# Editing a nanobody against a DUF4265 protein

The target was the DUF4265 domain-containing protein from Dyadobacter psychrotolerans.

Target sequence: MNMKDYNVKILFQFHSDIFDEEMVETLWATIVDKSKGLYKLDNIPFYAPLVASDDVVFAEFDQQQQMLTYRKTVEFSGNSTIQVVLMDKSTDINSIRNKFEDLGCVSEKVNDGYFSMEIPALIDYKLIKQNLDELEQNEIIGYAEPCLADQHRTI

Starting nanobody, numbered sequentially along the chain: QVQLQESGGGLVQAGGSLRLSCAASAAVSSFFAVGWYRQAPGKERAAAAAAYAGGETFAADSVKGRFTISRDNAKNTVYLQMNSLKPEDTAVYYCAAVRLGSRTTIYWGQGTQVTVSS

All structures and binding effects here were computed rather than measured, and may be mistaken.

## 1. Position 30

The first variant changed S to Y at position 30, in CDR1, and was a poorer predicted binder. The serine had rested against target M87, while the tyrosine also reached L86, K89 and G113. That wider contact did not explain the setback, and the serine stayed.

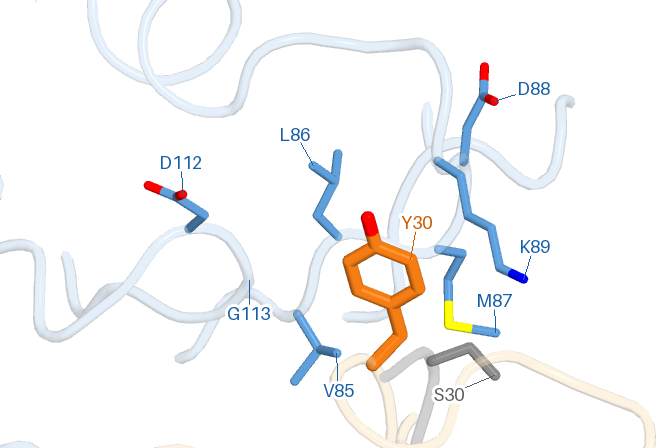
S to Y at position 30 near target L86, M87 and K89, with the old side chain gray, the new one orange and target residues blue. Each close-up shows one of several predicted models, with close polar atoms joined by dashes; only those that persist from model to model count as bonds in the text.

## 2. Positions 50, 53, 56 and 100

This variant combined A to V at position 50, A to W at 53, E to W at 56 and L to W at 100. Predicted binding was sharply reduced, and the model could not place the nanobody reliably. All four sites had already met the target: A50 at F19, A53 at N111 and Y114, E56 at Y47, and L100 at V85 and the G142–A144 strand. Enlarging them together may have overcrowded the interface.

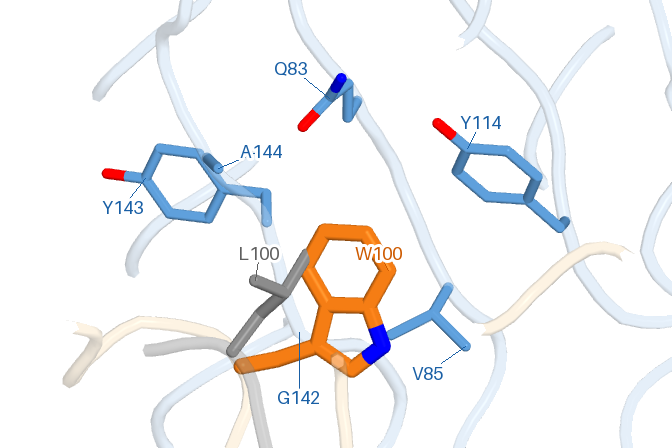
L to W at position 100 beside target V85, Y143 and A144.

## 3. Positions 35, 54, 58 and 101

With G to S at position 35, G to Y at 54, F to Y at 58 and G to E at 101, the nanobody was much less likely to bind, by the model. No dependable binding geometry emerged. The backbone of binder G54 had hydrogen-bonded to target Y47, and F58 had lain against target E21. Glycine permits tight turns and close approaches, so losing three may have mattered, though no edit was isolated.

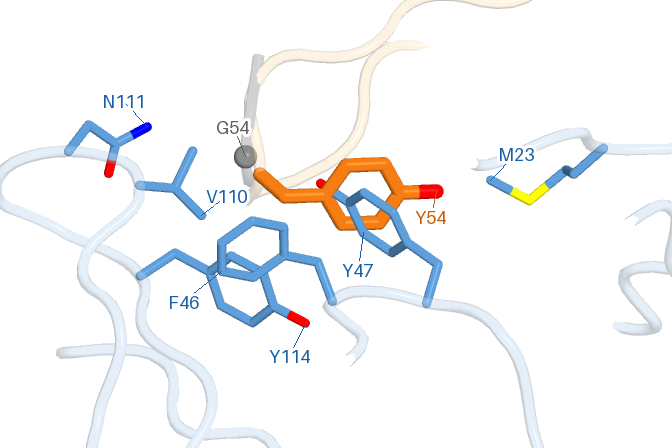
G to Y at position 54 near target Y47 and N111, with the variant laid onto the earlier design's pose.

## 4. Position 104

Changing T to W at position 104, in CDR3, left predicted binding essentially unchanged. The threonine had made no consistent contact, whereas the tryptophan reached target I18. Binder G101 gained a backbone hydrogen bond with target Y143 and other contacts formed, but binder V98 lost target F19. Gains and losses may have offset each other, and the edit was not kept.

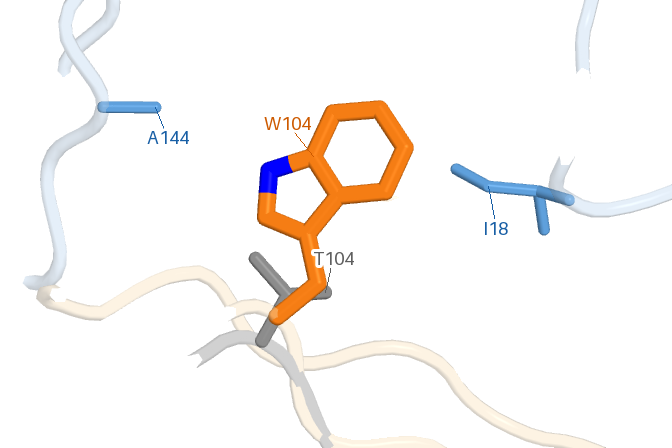
T to W at position 104 beside target I18 and A144.

## 5. Position 56

E to L at position 56, in CDR2, was predicted to stabilize the complex. The glutamate had leaned on target Y47 and hydrogen-bonded to it. Leucine gave up that bond but touched both Y47 and M23, while binder Y52 picked up target F19. A nonpolar side chain probably suited this methionine and aromatic surface better than a charge that is costly to bury. This became the best design so far.

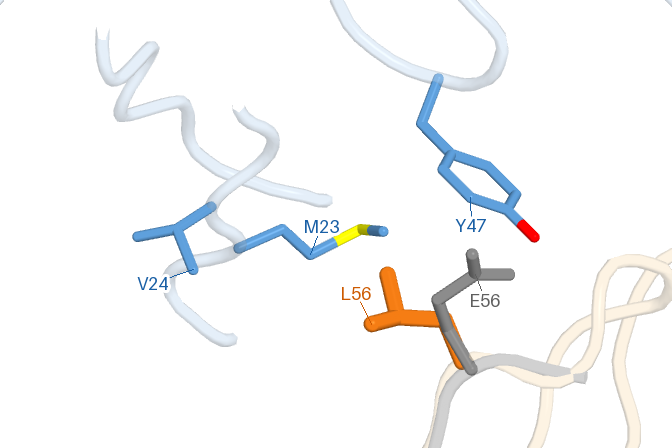
E to L at position 56 beside target M23 and Y47.

## 6. Positions 32, 52, 56 and 100

Next came F to L at position 32, Y to L at 52, L back to E at 56 and L to G at 100, which together were expected to hurt severely. The complex had no trustworthy arrangement. Binder F32 had contacted target I18, Y47, Q83, V85 and Y114, and binder Y52 had covered target F19, M23 and Y47. Removing both rings and two leucines probably stripped away too much hydrophobic contact.

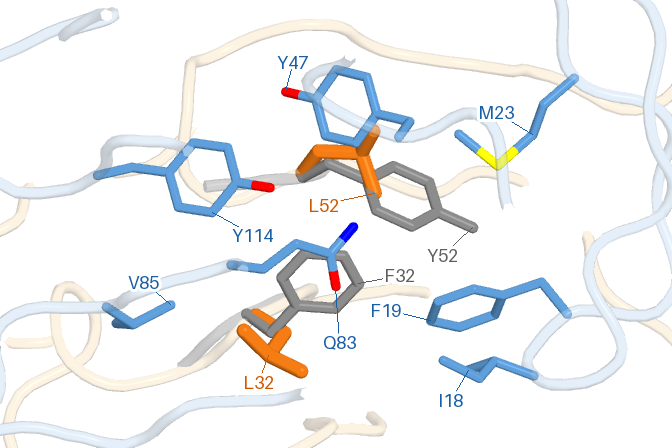
Y to L at position 52 and F to L at 32 near target I18, F19 and Y47, with the variant laid onto the earlier design's pose.

## 7. Positions 31, 35, 52 and 54

F to Y at position 31, G to V at 35, Y to R at 52 and G to D at 54 made a far poorer predicted binder. Its placement was uncertain. Binder F31 and G35 had only grazed the target, but Y52 and G54 had both engaged target Y47. Putting charges beside that largely nonpolar patch was one plausible cause.

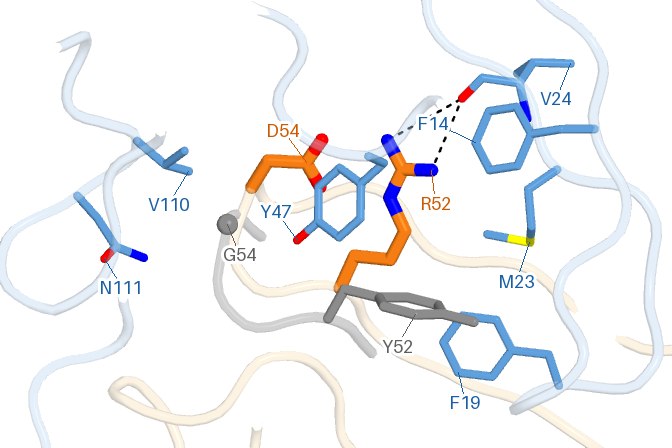
Y to R at position 52 and G to D at 54 near target F19, M23 and Y47.

## 8. Positions 30 and 96

S to E at position 30 and A to G at 96 made no appreciable difference to predicted binding. The glutamate met target M87 as the serine had, and position 96 had no lasting contact either way. In CDR2, the A53 backbone exchanged its hydrogen bond to target N111 for one to Y47, which binder G54 released. Neither edit was retained.

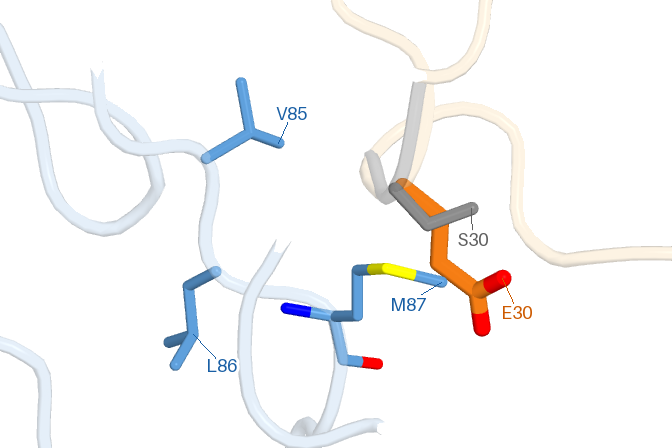
S to E at position 30 beside target V85, L86 and M87.

## 9. Positions 29, 52, 56 and 58

This variant carried S to P at position 29, Y to I at 52, L to I at 56 and F to Y at 58, and was predicted to destabilize the complex greatly. The model found no convincing fit. Binder Y52 and L56 had shared target M23 and Y47, and isoleucine, branched near the backbone, may have matched that surface badly. The proline or the added hydroxyl could also have contributed.

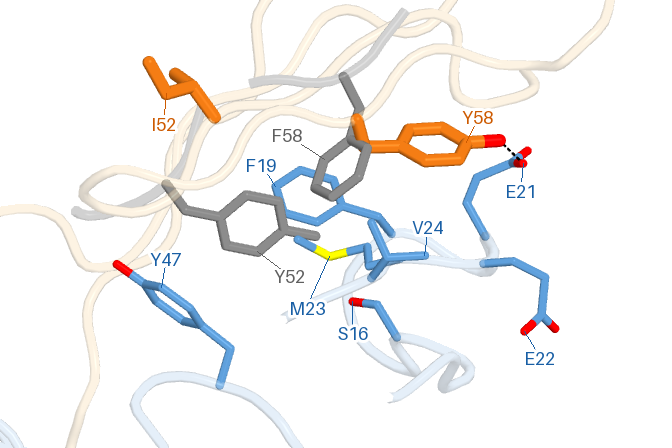
Y to I at position 52 and F to Y at 58 near target F19, E21 and M23.

## 10. Position 53

A to F at position 53, in CDR2, was much less likely to bind, by the model. The alanine had sat against target Y114, with its backbone bonded to N111. Phenylalanine added target V85 and G113, but its backbone bond moved to Y47, and binder G54 lost its own. A similar exchange had been harmless in variant 8, so the ring's bulk was the likelier problem.

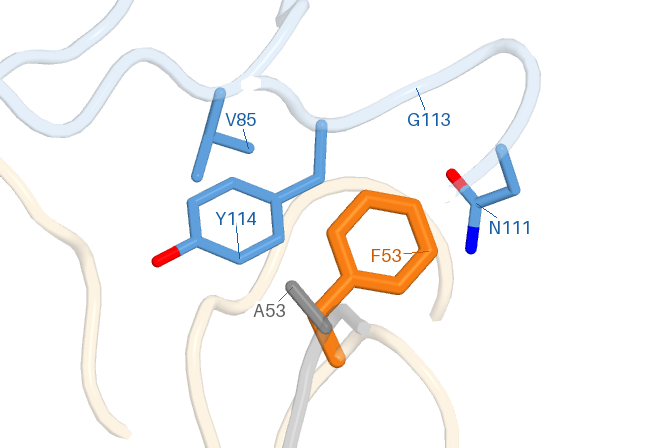
A to F at position 53 beside target V85, N111 and Y114.

## 11. Positions 32 and 52

Pairing F to Y at position 32 with Y to F at 52 gave a better predicted binder. Binder Y32 kept target I18, Y47, V85 and Y114 but lost Q83. Binder F52 still covered target F19, M23 and Y47, without the former hydrogen bond to S16. The rings thus seemed more important than that bond, although the contacts did not explain the gain. Both edits entered the best design so far.

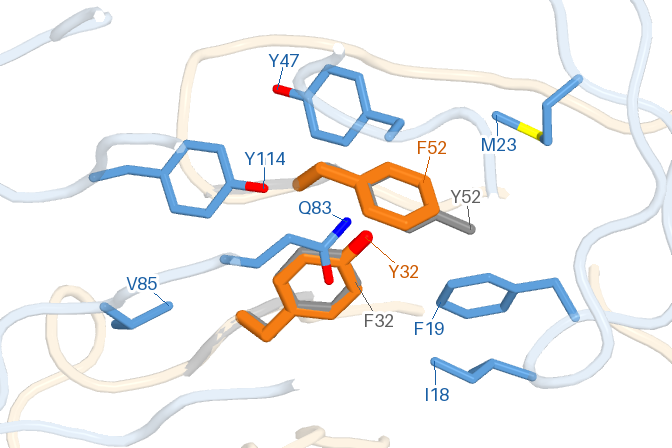
F to Y at position 32 and Y to F at 52 among target I18, F19, M23 and Y47.

## 12. Position 30

S to Y at position 30 was tried on this updated design, and predicted binding was reduced. Where the serine had touched only target M87, the tyrosine also met K89 and hydrogen-bonded to the M87 backbone. Extra contact again brought no benefit, for no evident reason, and the edit was dropped.

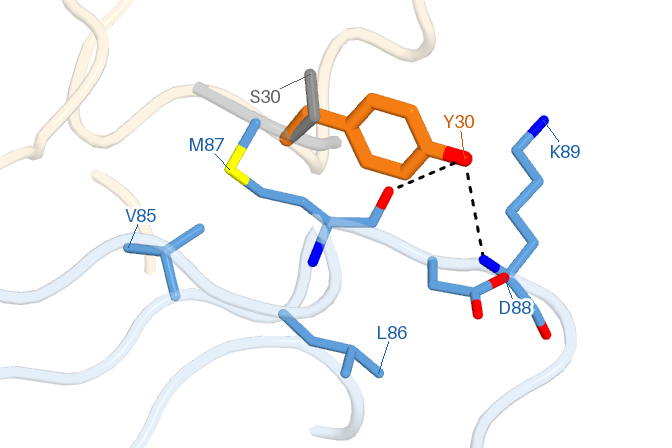
S to Y at position 30 beside target M87, D88 and K89.

## 13. Positions 31, 54, 99 and 101

Together, F to Y at position 31, G to L at 54, R to F at 99 and G to H at 101 were expected to hurt badly. The nanobody could not be positioned with any certainty. Binder R99 had lain against target M87, and G101 had shared a backbone hydrogen bond with target Y143. Bulky replacements for the glycines may have obstructed a close approach.

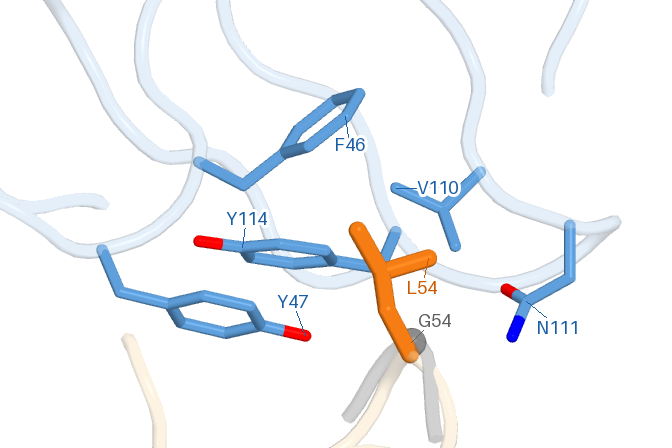
G to L at position 54 near target Y47, N111 and Y114, with the variant laid onto the earlier design's pose.

## 14. Positions 30, 98, 100 and 104

With S to Y at position 30, V to I at 98, L to M at 100 and T to W at 104, predicted binding was improved. Binder Y30 spread from target M87 to D88 and K89, hydrogen-bonding to the K89 backbone. In CDR3, I98 added target F19 to I18, M100 kept the leucine's partners, and W104 settled against target I18 and A144. Binder Y32 lost target V85.

Fuller hydrophobic coverage may have helped, but no single edit could be credited: alone, Y30 had been unfavorable and W104 neutral. All four were carried into the best design so far.

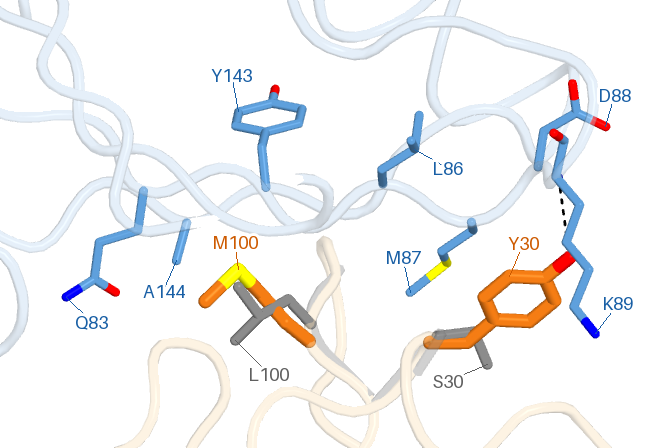
L to M at position 100 and S to Y at 30 near target Q83, M87, K89 and Y143.

## 15. Positions 101 and 106

G to L at position 101 with I to V at 106 was predicted to destabilize the complex substantially. The glycine had skimmed target E136 and Y143, whereas the leucine pressed against the acidic E136, on a helix. Position 106 made no regular contact before or after. Binder Y30 lost target D88 and its bond to K89, and Y32 lost target Y47, suggesting that the leucine may have shifted the nanobody.

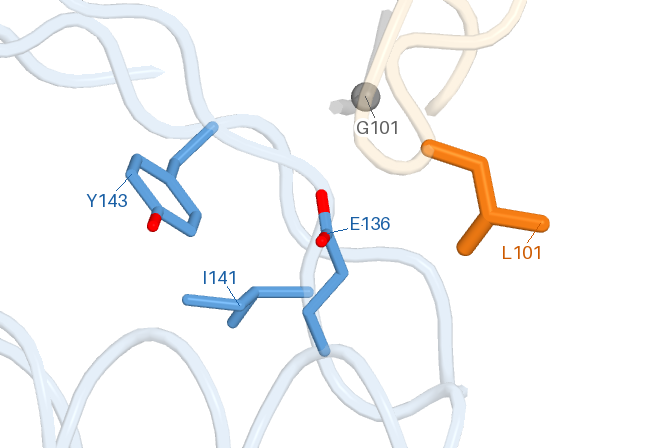
G to L at position 101 beside target E136 and Y143.

## 16. Positions 28 and 57

After V to I at position 28 and T to I at 57, predicted binding was about the same. Neither site engaged the target consistently in either form, which probably explained the indifference, although binder F58 lost target F19. The edits were not kept.

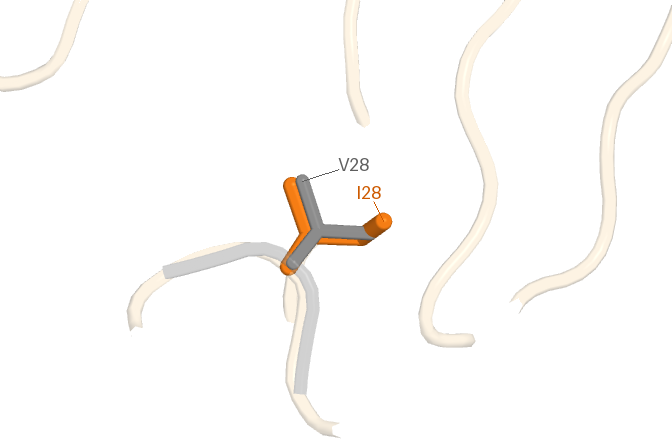
V to I at position 28, with no target residue close enough to be drawn.

## 17. Positions 53 and 100

A to V at position 53 and M to S at 100 gave a poorer predicted binder. The valine added target V85 to Y114, and its backbone bond switched from target Y47 to N111. Serine made only glancing contact where methionine had covered target Q83, V85 and G142–A144, though binder G101 regained its backbone bond with target Y143. The lost coverage was a plausible cost, but the valine may have shared responsibility.

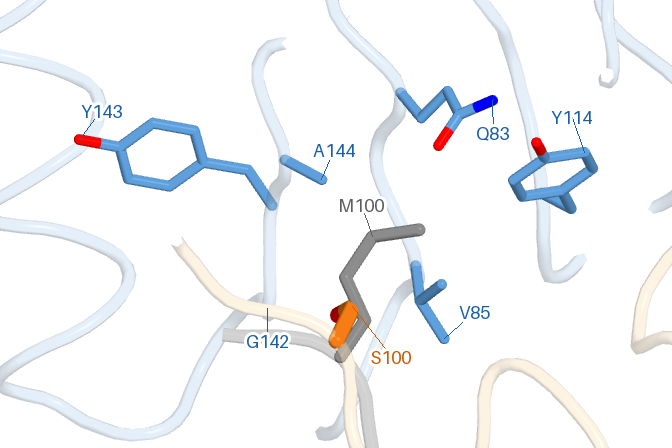
M to S at position 100 beside target Q83, V85, Y143 and A144.

## What the target wanted

Variant 14 was the best overall, a far better predicted binder than the start, with a confidently modelled interface. It carried Y30, Y32, F52, L56, I98, M100 and W104.

Final sequence: QVQLQESGGGLVQAGGSLRLSCAASAAVSYFYAVGWYRQAPGKERAAAAAAFAGGLTFAADSVKGRFTISRDNAKNTVYLQMNSLKPEDTAVYYCAAIRMGSRWTIYWGQGTQVTVSS

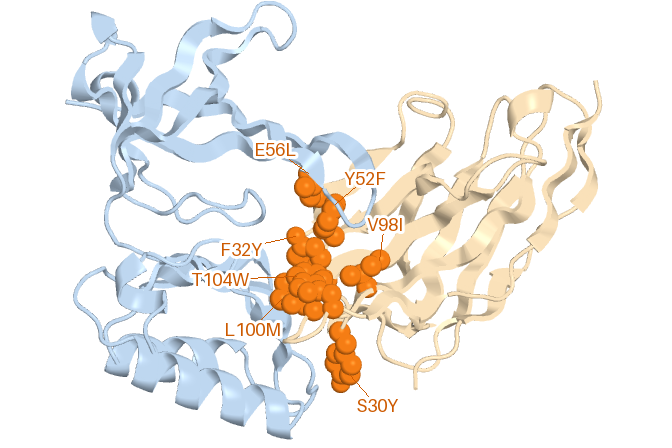
The final complex, with the target pale blue, the binder pale orange and side chains that differ from the start as orange spheres.

The predictions favored hydrophobic cover for target I18, F19, M23 and Y47. On the binder, that meant aromatic rings at 32, 52 and 58, leucine rather than glutamate at 56, and an aliphatic side chain at 98. Binder A33, A47 and A50 also bordered target F19, and framework Y37 hydrogen-bonded to the target I18 backbone, though none was tested alone. Target V85 and G142–A144 appeared to suit leucine or methionine at binder position 100. Binder Y30 and W104 were favored only as part of a combination.

The predictions argued most directly against a large ring at binder position 53. Less certainly, because the edits came in groups, they disfavored replacing glycines 35, 54 and 101, removing the ring at 52, and shrinking the side chain at 100. Additional contacts alone were no guarantee of better predicted binding.